# Designing a nanobody against an L7Ae-family protein

The target is a ribosomal protein L7Ae/L30e/S12e/Gadd45 domain-containing protein from a Tissierellia bacterium.

Target sequence: MNSGEVWKTKVLSLLGFAAKSGNLVTGSFAVDRALKEGSIDLLLFSEETSKKTIASFLHQRDLPSAVLTDSATMSKLTGVSNRHVFAVKRGKLAEAMIKEISRR

Starting nanobody, numbered sequentially along the chain: EVQLVESGGGLVQPGGSLRLSCAASDYISDDDIFGWYRQAPGKGREFVAAIAIYDLTEYADSVKGRFTISRDNSKNTVYLQMNSLRAEDTAVYYCAAFVVLDGGKEYWGQGTQVTVSS

Predicted structure:
Amino acid sequence: MNSGEVWKTKVLSLLGFAAKSGNLVTGSFAVDRALKEGSIDLLLFSEETSKKTIASFLHQRDLPSAVLTDSATMSKLTGVSNRHVFAVKRGKLAEAMIKEISRR
Amino acid sequence: EVQLVESGGGLVQPGGSLRLSCAASDYISDDDIFGWYRQAPGKGREFVAAIAIYDLTEYADSVKGRFTISRDNSKNTVYLQMNSLRAEDTAVYYCAAFVVLDGGKEYWGQGTQVTVSS
């Protein structure tokens, strides 16, 4: 039970940090544009994100990804509302998040 | 409930240094985010520095290379070492904690004044 929560708690902490430090891209349009520019290393989705939407983004780029938690919780951590698709910019932060996700 | 108390502010000449401390009243998890923000008279509160898990740090461009954020979890304390201070750094400095397990709930200190006088 707690092992799945440990990796997720750490990723959620890093998500909040990404938002506060300018390393997070939020929303489908902005993420799509950032993927085309090649500056993204990680995709993140709310639990409410449809499988069709998730597949659409992953088929564009074969990147690490995770479904994290409900949209309300992600909104509190990131300071943006009504967003379901997020991307983390290339760098040490994305690397740390990917390592934690690999432990799920 | 977490209470944050800043200390270490004061009056300093340009080019000088100060070290700010922020003591937390309760245990704060390694997973929580700590930050320093500042507010100059007549301006909005602005980001200065933050530290997260694995000692990942971020700085506002205006302070990079001059300020260093650090934390000592055994003392529930976060520090901001401020070097090469400039008049533009004059502000009230606020410590903040963002508790992940509380959905990112924000806790703020009451602030400590830093004045850089030419």
């Amino acid at each position: 039970m707690n092992s799945g929560e440990v990796w997720k708690t750490k990723v959620l902490s890093l998500l909040g940090f990404a938002a506060k430090s300018g390393n997070l891209v939020t929303g489908s349009f902005a993420v799509d544009r950032a993927l085309k520019e090649g500056s993204i290393d990680l995709l993140l989705f709310s639990e409410e994100t449809s499988k069709k939407t998730i597949a659409s983004f992953l088929h564009q780029r074969d990147l690490p990804s995770a479904v994290l938690t409900d949209s309300a919780t992600m909104s509190k951590l990131t300071g943006v509302s009504n967003r379901h698709v997020f991307a983390v910019k290339r760098g040490k932060l994305a690397e740390a998040m990917i390592k934690e996700i690999s432990r799920r | 409930e977490v209470q944050l108390v800043e200390s270490g502010g004061g009056l300093v000449q340009p080019g000088g240094s100060l070290r700010l401390s922020c003591a937390a009243s309760d245990y704060i998890s390694d997973d929580d985010i700590f930050g320093w923000y500042r507010q100059a008279p007549g301006k909005g509160r602005e980001f200065v520095a933050a530290i997260a898990i694995y000692d990942l740090t971020e700085y506002a461009d205006s302070v990079k290379g001059r300020f260093t954020i650090s934390r000592d979890n055994s003392k529930n304390t976060v520090y901001l070492q401020m070097n090469s201070l400039r008049a533009e750094d004059t502000a009230v400095y606020y410590c903040a904690a963002f508790v992940v397990l509380d959905g990112g709930k924000e806790y703020w200190g009451q602030g400590t004044q830093v004045t850089v006088s030419s």

All structures and binding effects described here are computed, not measured.

## Across the three CDR loops

Step 1. In the binder's CDR2, I53 rests against target K10 and L14, while T57 only grazes target F17. Could I53A/T57R give the binder a tighter hold?

Prediction: No, a looser hold, so the starting design remains the running best. The variant has no reliable modelled pose. Lost hydrophobic bulk or the added arginine could be responsible.

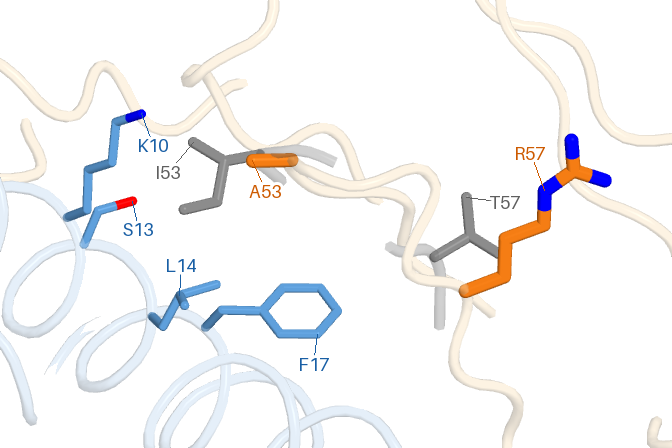
I53A/T57R near target K10, L14 and F17, with old side chains in gray, new ones in orange and target residues in blue. Here and below, any dashes link polar atoms that lie close in one sampled model; a bond that most other predictions lack is treated as absent in the text.

Step 2. I33 in CDR1 lies against target G16 and F17. How does I33L change binding?

Prediction: It erodes binding, and no dependable pose emerges. The two side chains are the same size, so the position of the branch may matter against this helix.

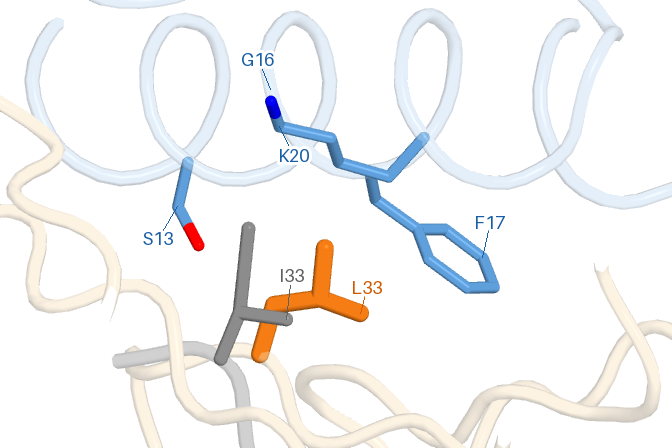
I33L beside target G16, F17 and K20.

Step 3. Y54 in CDR2 hydrogen-bonds to target E100. Should Y54A go into the affinity-maturation round?

Prediction: No; it seems to undermine binding. The binder's placement becomes uncertain, plausibly because alanine has neither the ring nor the hydroxyl that reaches the glutamate.

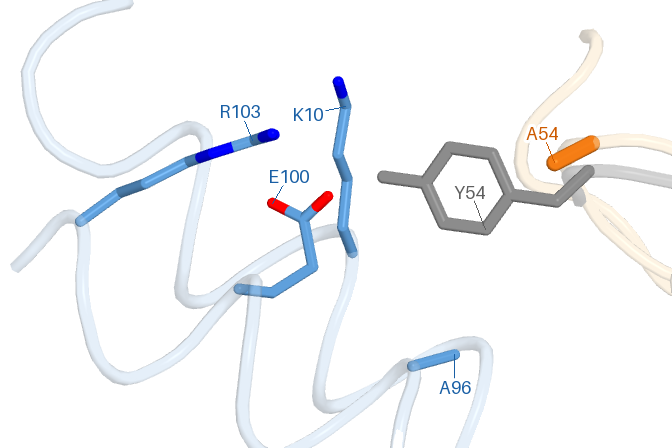
Y54A with target A96, E100 and R103.

Step 4. V100 in CDR3 sits against target S13. Could V100N tighten the binder's hold?

Prediction: No, the hold loosens. There is no trustworthy pose to inspect, but asparagine may be costlier than valine to shield from water here.

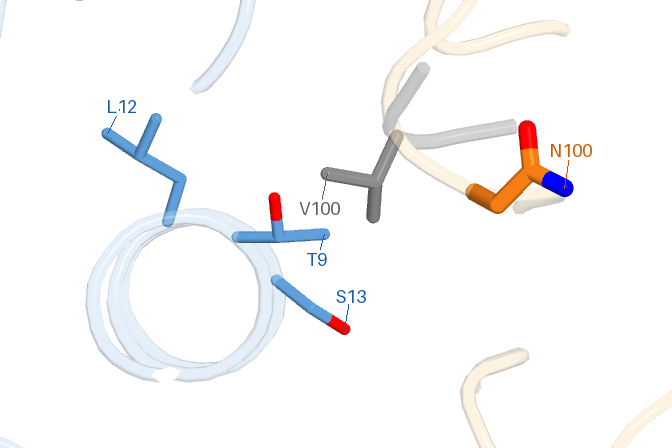
V100N near target T9, L12 and S13.

Step 5. A50, at the start of CDR2, touches target F17. What does A50P do to binding?

Prediction: It weakens binding and leaves the pose unresolved. Proline restricts the backbone and lacks an amide hydrogen, so it may distort the strand leading into the loop.

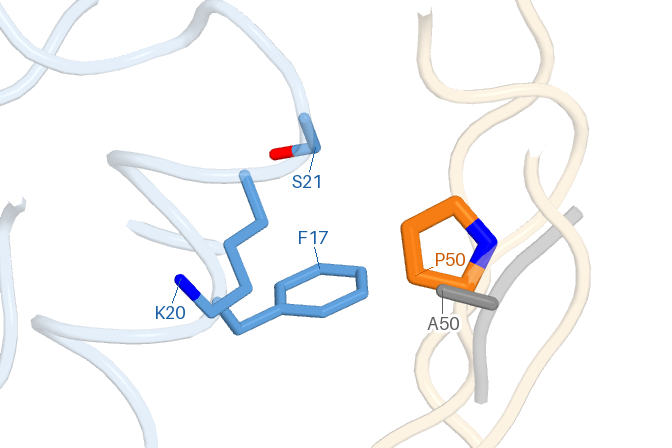
A50P beside target F17, K20 and S21.

Step 6. The binder's Y54 still has its hydrogen bond to target E100. Does Y54L belong in the maturation round?

Prediction: No; it seems to undermine binding severely, and no convincing pose is found. Like alanine, leucine cannot bond to the glutamate, and hydrophobic bulk alone appears a poor substitute for tyrosine.

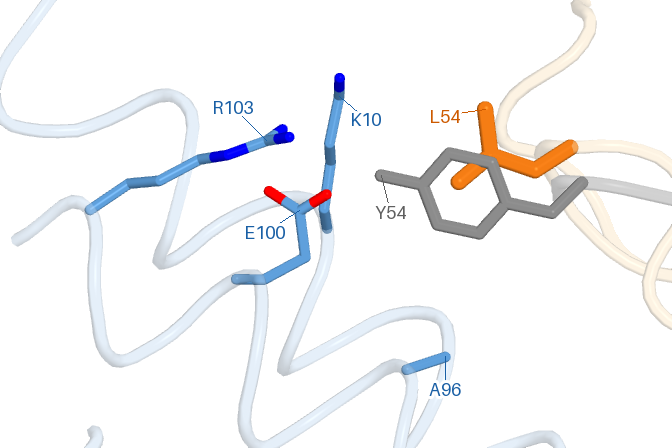
Y54L with target K10, E100 and R103.

## Where CDR1 and CDR2 meet the target helices

Step 7. D31 in CDR1 forms a salt bridge with target K10 and a backbone hydrogen bond to target S13. L56 in CDR2 only brushes target L14, F17, K92, L93 and A96. Could D31L/L56F give a tighter hold?

Prediction: Yes, a far tighter hold, and this becomes the running best. L31 gives up the salt bridge but keeps the backbone bond and packs against target T9 and K10. F56 settles onto the residues that leucine only brushed, and binder I33 gains contact with target K20. The ring probably fills a largely hydrophobic patch, though this step cannot divide the credit between the mutations.

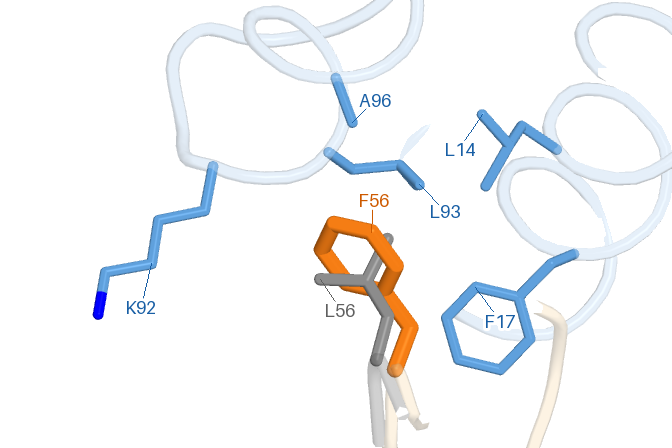
L56F among target L14, F17, K92, L93 and A96.

Step 8. In the running best, the binder's A50 makes only glancing contact with target F17. How does A50W change binding?

Prediction: It boosts binding and is carried forward. W50 lies against target K20, and binder F98 now reaches target L77. A broad ring suits the hydrocarbon stem of a lysine, and tryptophan presumably offers that surface without the backbone strain of proline.

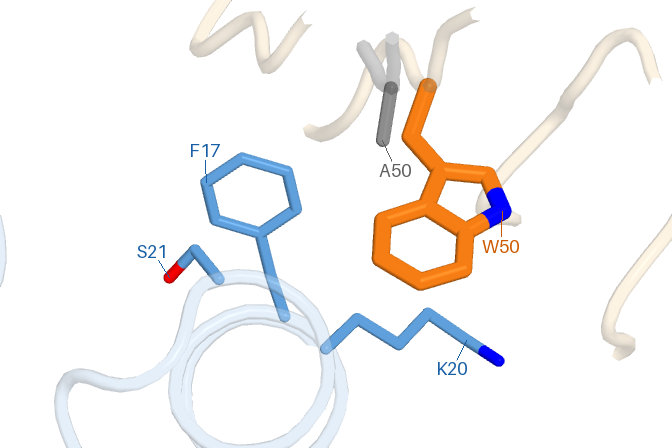
A50W beside target F17, K20 and S21.

## CDR3 and neighbouring CDR1

Step 9. F98 in CDR3 contacts target K20 and L77. Should F98T go into the maturation round?

Prediction: Optional; binding seems unaffected, and the running best keeps F98. Threonine scarcely reaches either target residue, which suggests that the ring's contacts contribute little.

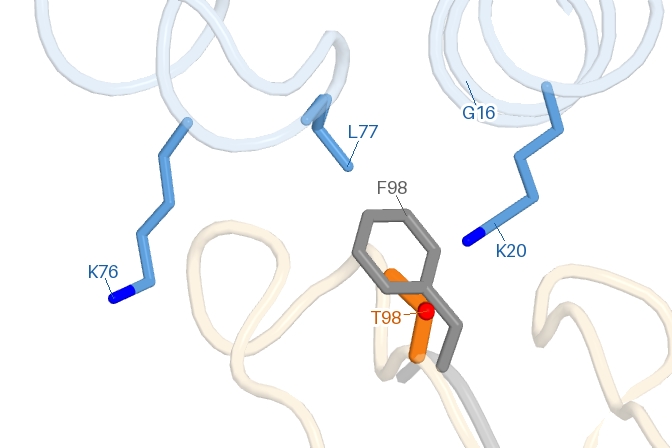
F98T near target K20, K76 and L77.

Step 10. The binder's L31 packs against target T9 and K10 and bonds through the backbone to target S13. G104 in CDR3 skims target L77. Could L31S/G104D strengthen the hold?

Prediction: No, a far looser hold. S31 retains the backbone bond but loses the packing, while D104 presses against target L77 and binder F98 loses its contact there. Removing nonpolar surface and placing a charge against leucine could both be costly, and neither is tested alone.

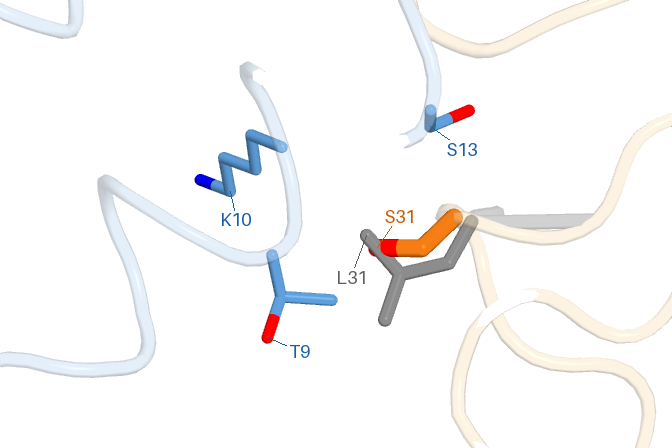
L31S with target T9, K10 and S13.

Step 11. L101 in CDR3 leans on target T9. What is the effect of L101R on binding?

Prediction: It leaves binding about as is, and L101 stays. Arginine finds no lasting partner on the target, so this position probably lies at the rim, where a charge can face water.

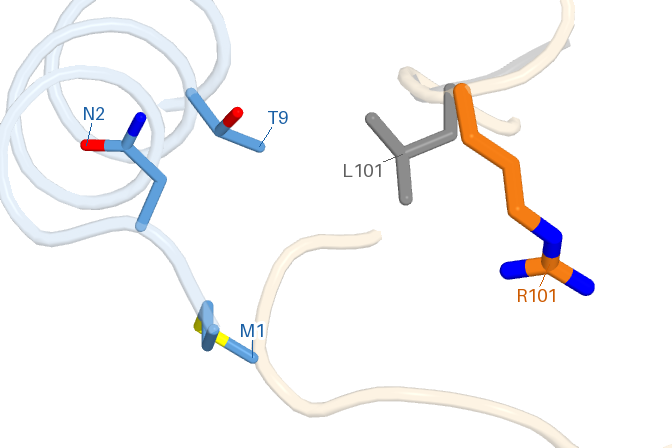
L101R near target M1, N2 and T9.

## Along CDR2

Step 12. The binder's A52 is tucked against target F17. Is A52Y one for the maturation round?

Prediction: No; it seems to undermine binding badly. The variant cannot be placed with confidence. A likely explanation is that a space suited to a methyl group cannot take a tyrosine ring.

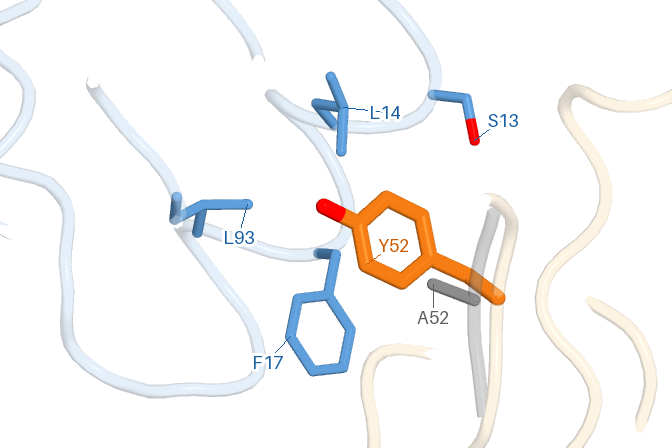
A52Y laid onto the earlier design's pose, with target L14, F17 and L93.

Step 13. The binder's I53 rests on target K10 and L14. Could I53L give a firmer hold?

Prediction: Yes, a firmer hold, and L53 joins the running best. It touches the same target residues, so the contacts do not explain the gain. Its different branching may simply fit better.

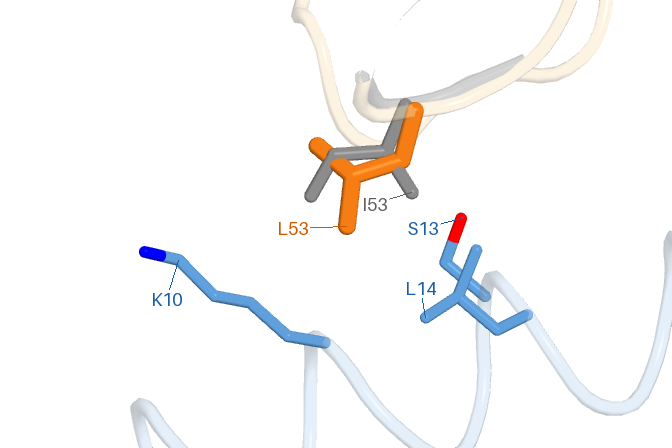
I53L beside target K10, S13 and L14.

Step 14. The binder's Y54 now packs against target L14 as well as bonding to target E100. How does Y54Q change binding?

Prediction: It erodes binding sharply, leaving no reliable pose. Glutamine can donate a hydrogen bond, yet it loses ground as alanine and leucine do. The site seems to need tyrosine's combination of a flat ring and a well-placed hydroxyl.

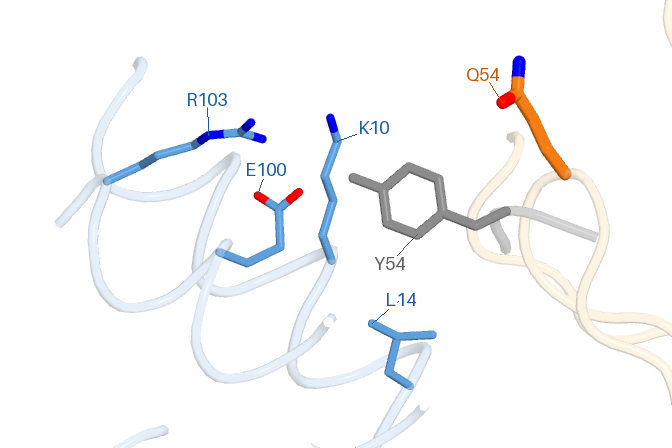
Y54Q overlaid on the earlier design's pose, with target L14, E100 and R103.

Step 15. The binder's E58 lies against target F17 and S21. Should E58N enter the maturation round?

Prediction: Optional; binding seems unchanged, and E58 is kept. Asparagine makes the same contacts, so the negative charge appears dispensable.

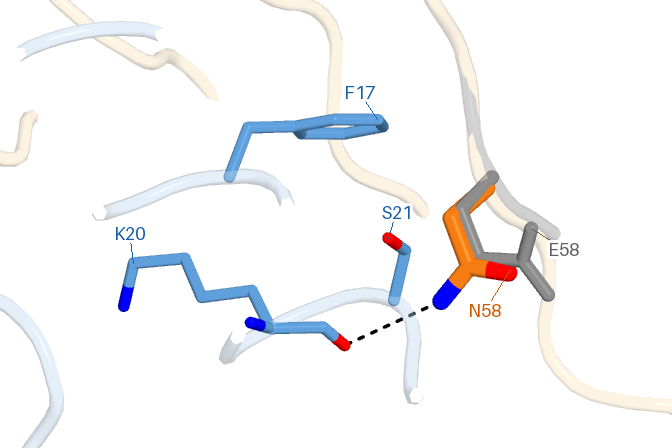
E58N near target F17, K20 and S21.

Step 16. The binder's F56 covers target L14, F17, K92, L93 and A96. Could F56I improve the hold?

Prediction: No, a much looser hold. I56 keeps only the contact with target F17. Binder I33 also parts from target K20, and binder L101 from target T9. A hydrogen bond from binder E58 to target N23 and a salt bridge from binder E106 to target K20 appear but do not compensate. Isoleucine is probably too short to span the patch.

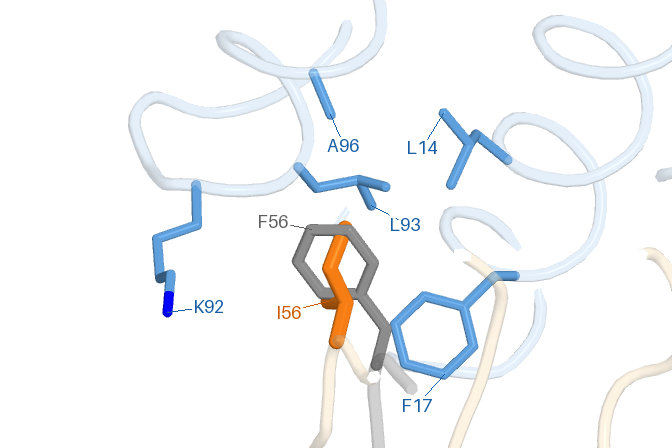
F56I among target L14, F17, K92, L93 and A96.

Step 17. The binder's T57 makes only light contact with target F17. What does T57W do to binding?

Prediction: It erodes binding greatly, and the pose becomes uncertain. So slight a contact does not explain the loss. The earlier variant carrying T57R also fares worse, so large side chains here may disturb the loop.

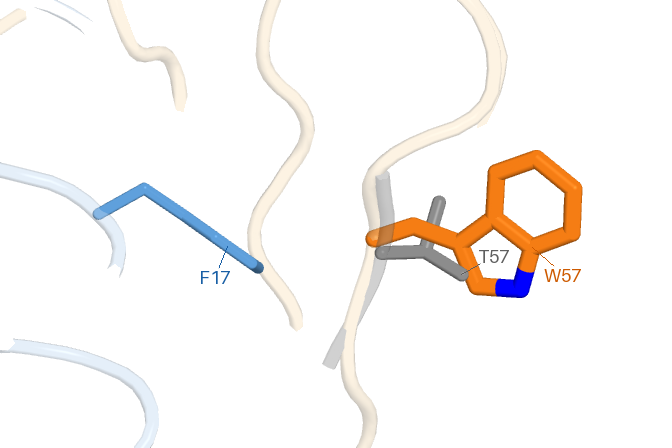
T57W placed on the earlier design's pose, beside target F17.

Step 18. The binder's L53 touches target K10 and L14, and its F56 spans target L14, F17, K92, L93 and A96. Should L53I/F56M go into the maturation round?

Prediction: No; the pair seems to undermine binding heavily. I53 keeps the same partners, while M56 keeps all but target L14, which binder Y54 also stops touching. Undoing I53L probably accounts for some of the loss, and flexible methionine may fill the patch less well than a ring.

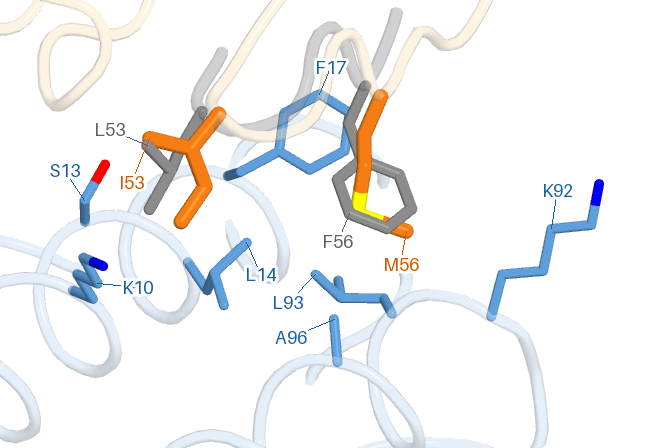
L53I/F56M with target K10, L14, F17, K92, L93 and A96.

## The interface as a whole

The best design overall carries D31L/A50W/I53L/L56F. It is predicted to bind far better than the starting nanobody, and its interface is modelled with confidence.

Final sequence: EVQLVESGGGLVQPGGSLRLSCAASDYISDLDIFGWYRQAPGKGREFVAWIALYDFTEYADSVKGRFTISRDNSKNTVYLQMNSLRAEDTAVYYCAAFVVLDGGKEYWGQGTQVTVSS

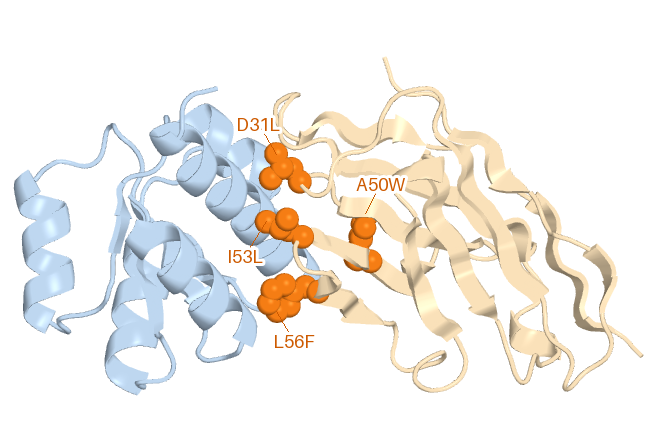
The final complex, with the target in pale blue, the binder in pale orange and side chains that differ from the start as orange spheres.

The predictions favor nonpolar packing along the target helix from T9 to S21 and on the adjoining patch at target K92, L93 and A96. CDR2 carries much of this, with phenylalanine at 56 spanning both surfaces, leucine at 53 against target K10 and L14, and tryptophan at 50 along target K20. Tyrosine at binder position 54 adds a hydrogen bond to target E100 and outperforms every replacement tried.

Elsewhere on the binder, they favor a small alanine at 52, isoleucine at 33 and valine at 100. Leucine at 31 also looks suitable, though it is only ever changed alongside another residue. Positions 58, 98 and 101 each tolerate the polar replacement tried.

The changes to avoid, on these predictions, are bulky side chains at binder positions 52 and 57, proline at 50, leucine at 33, asparagine at 100, and loss of the aromatic rings at 54 and 56.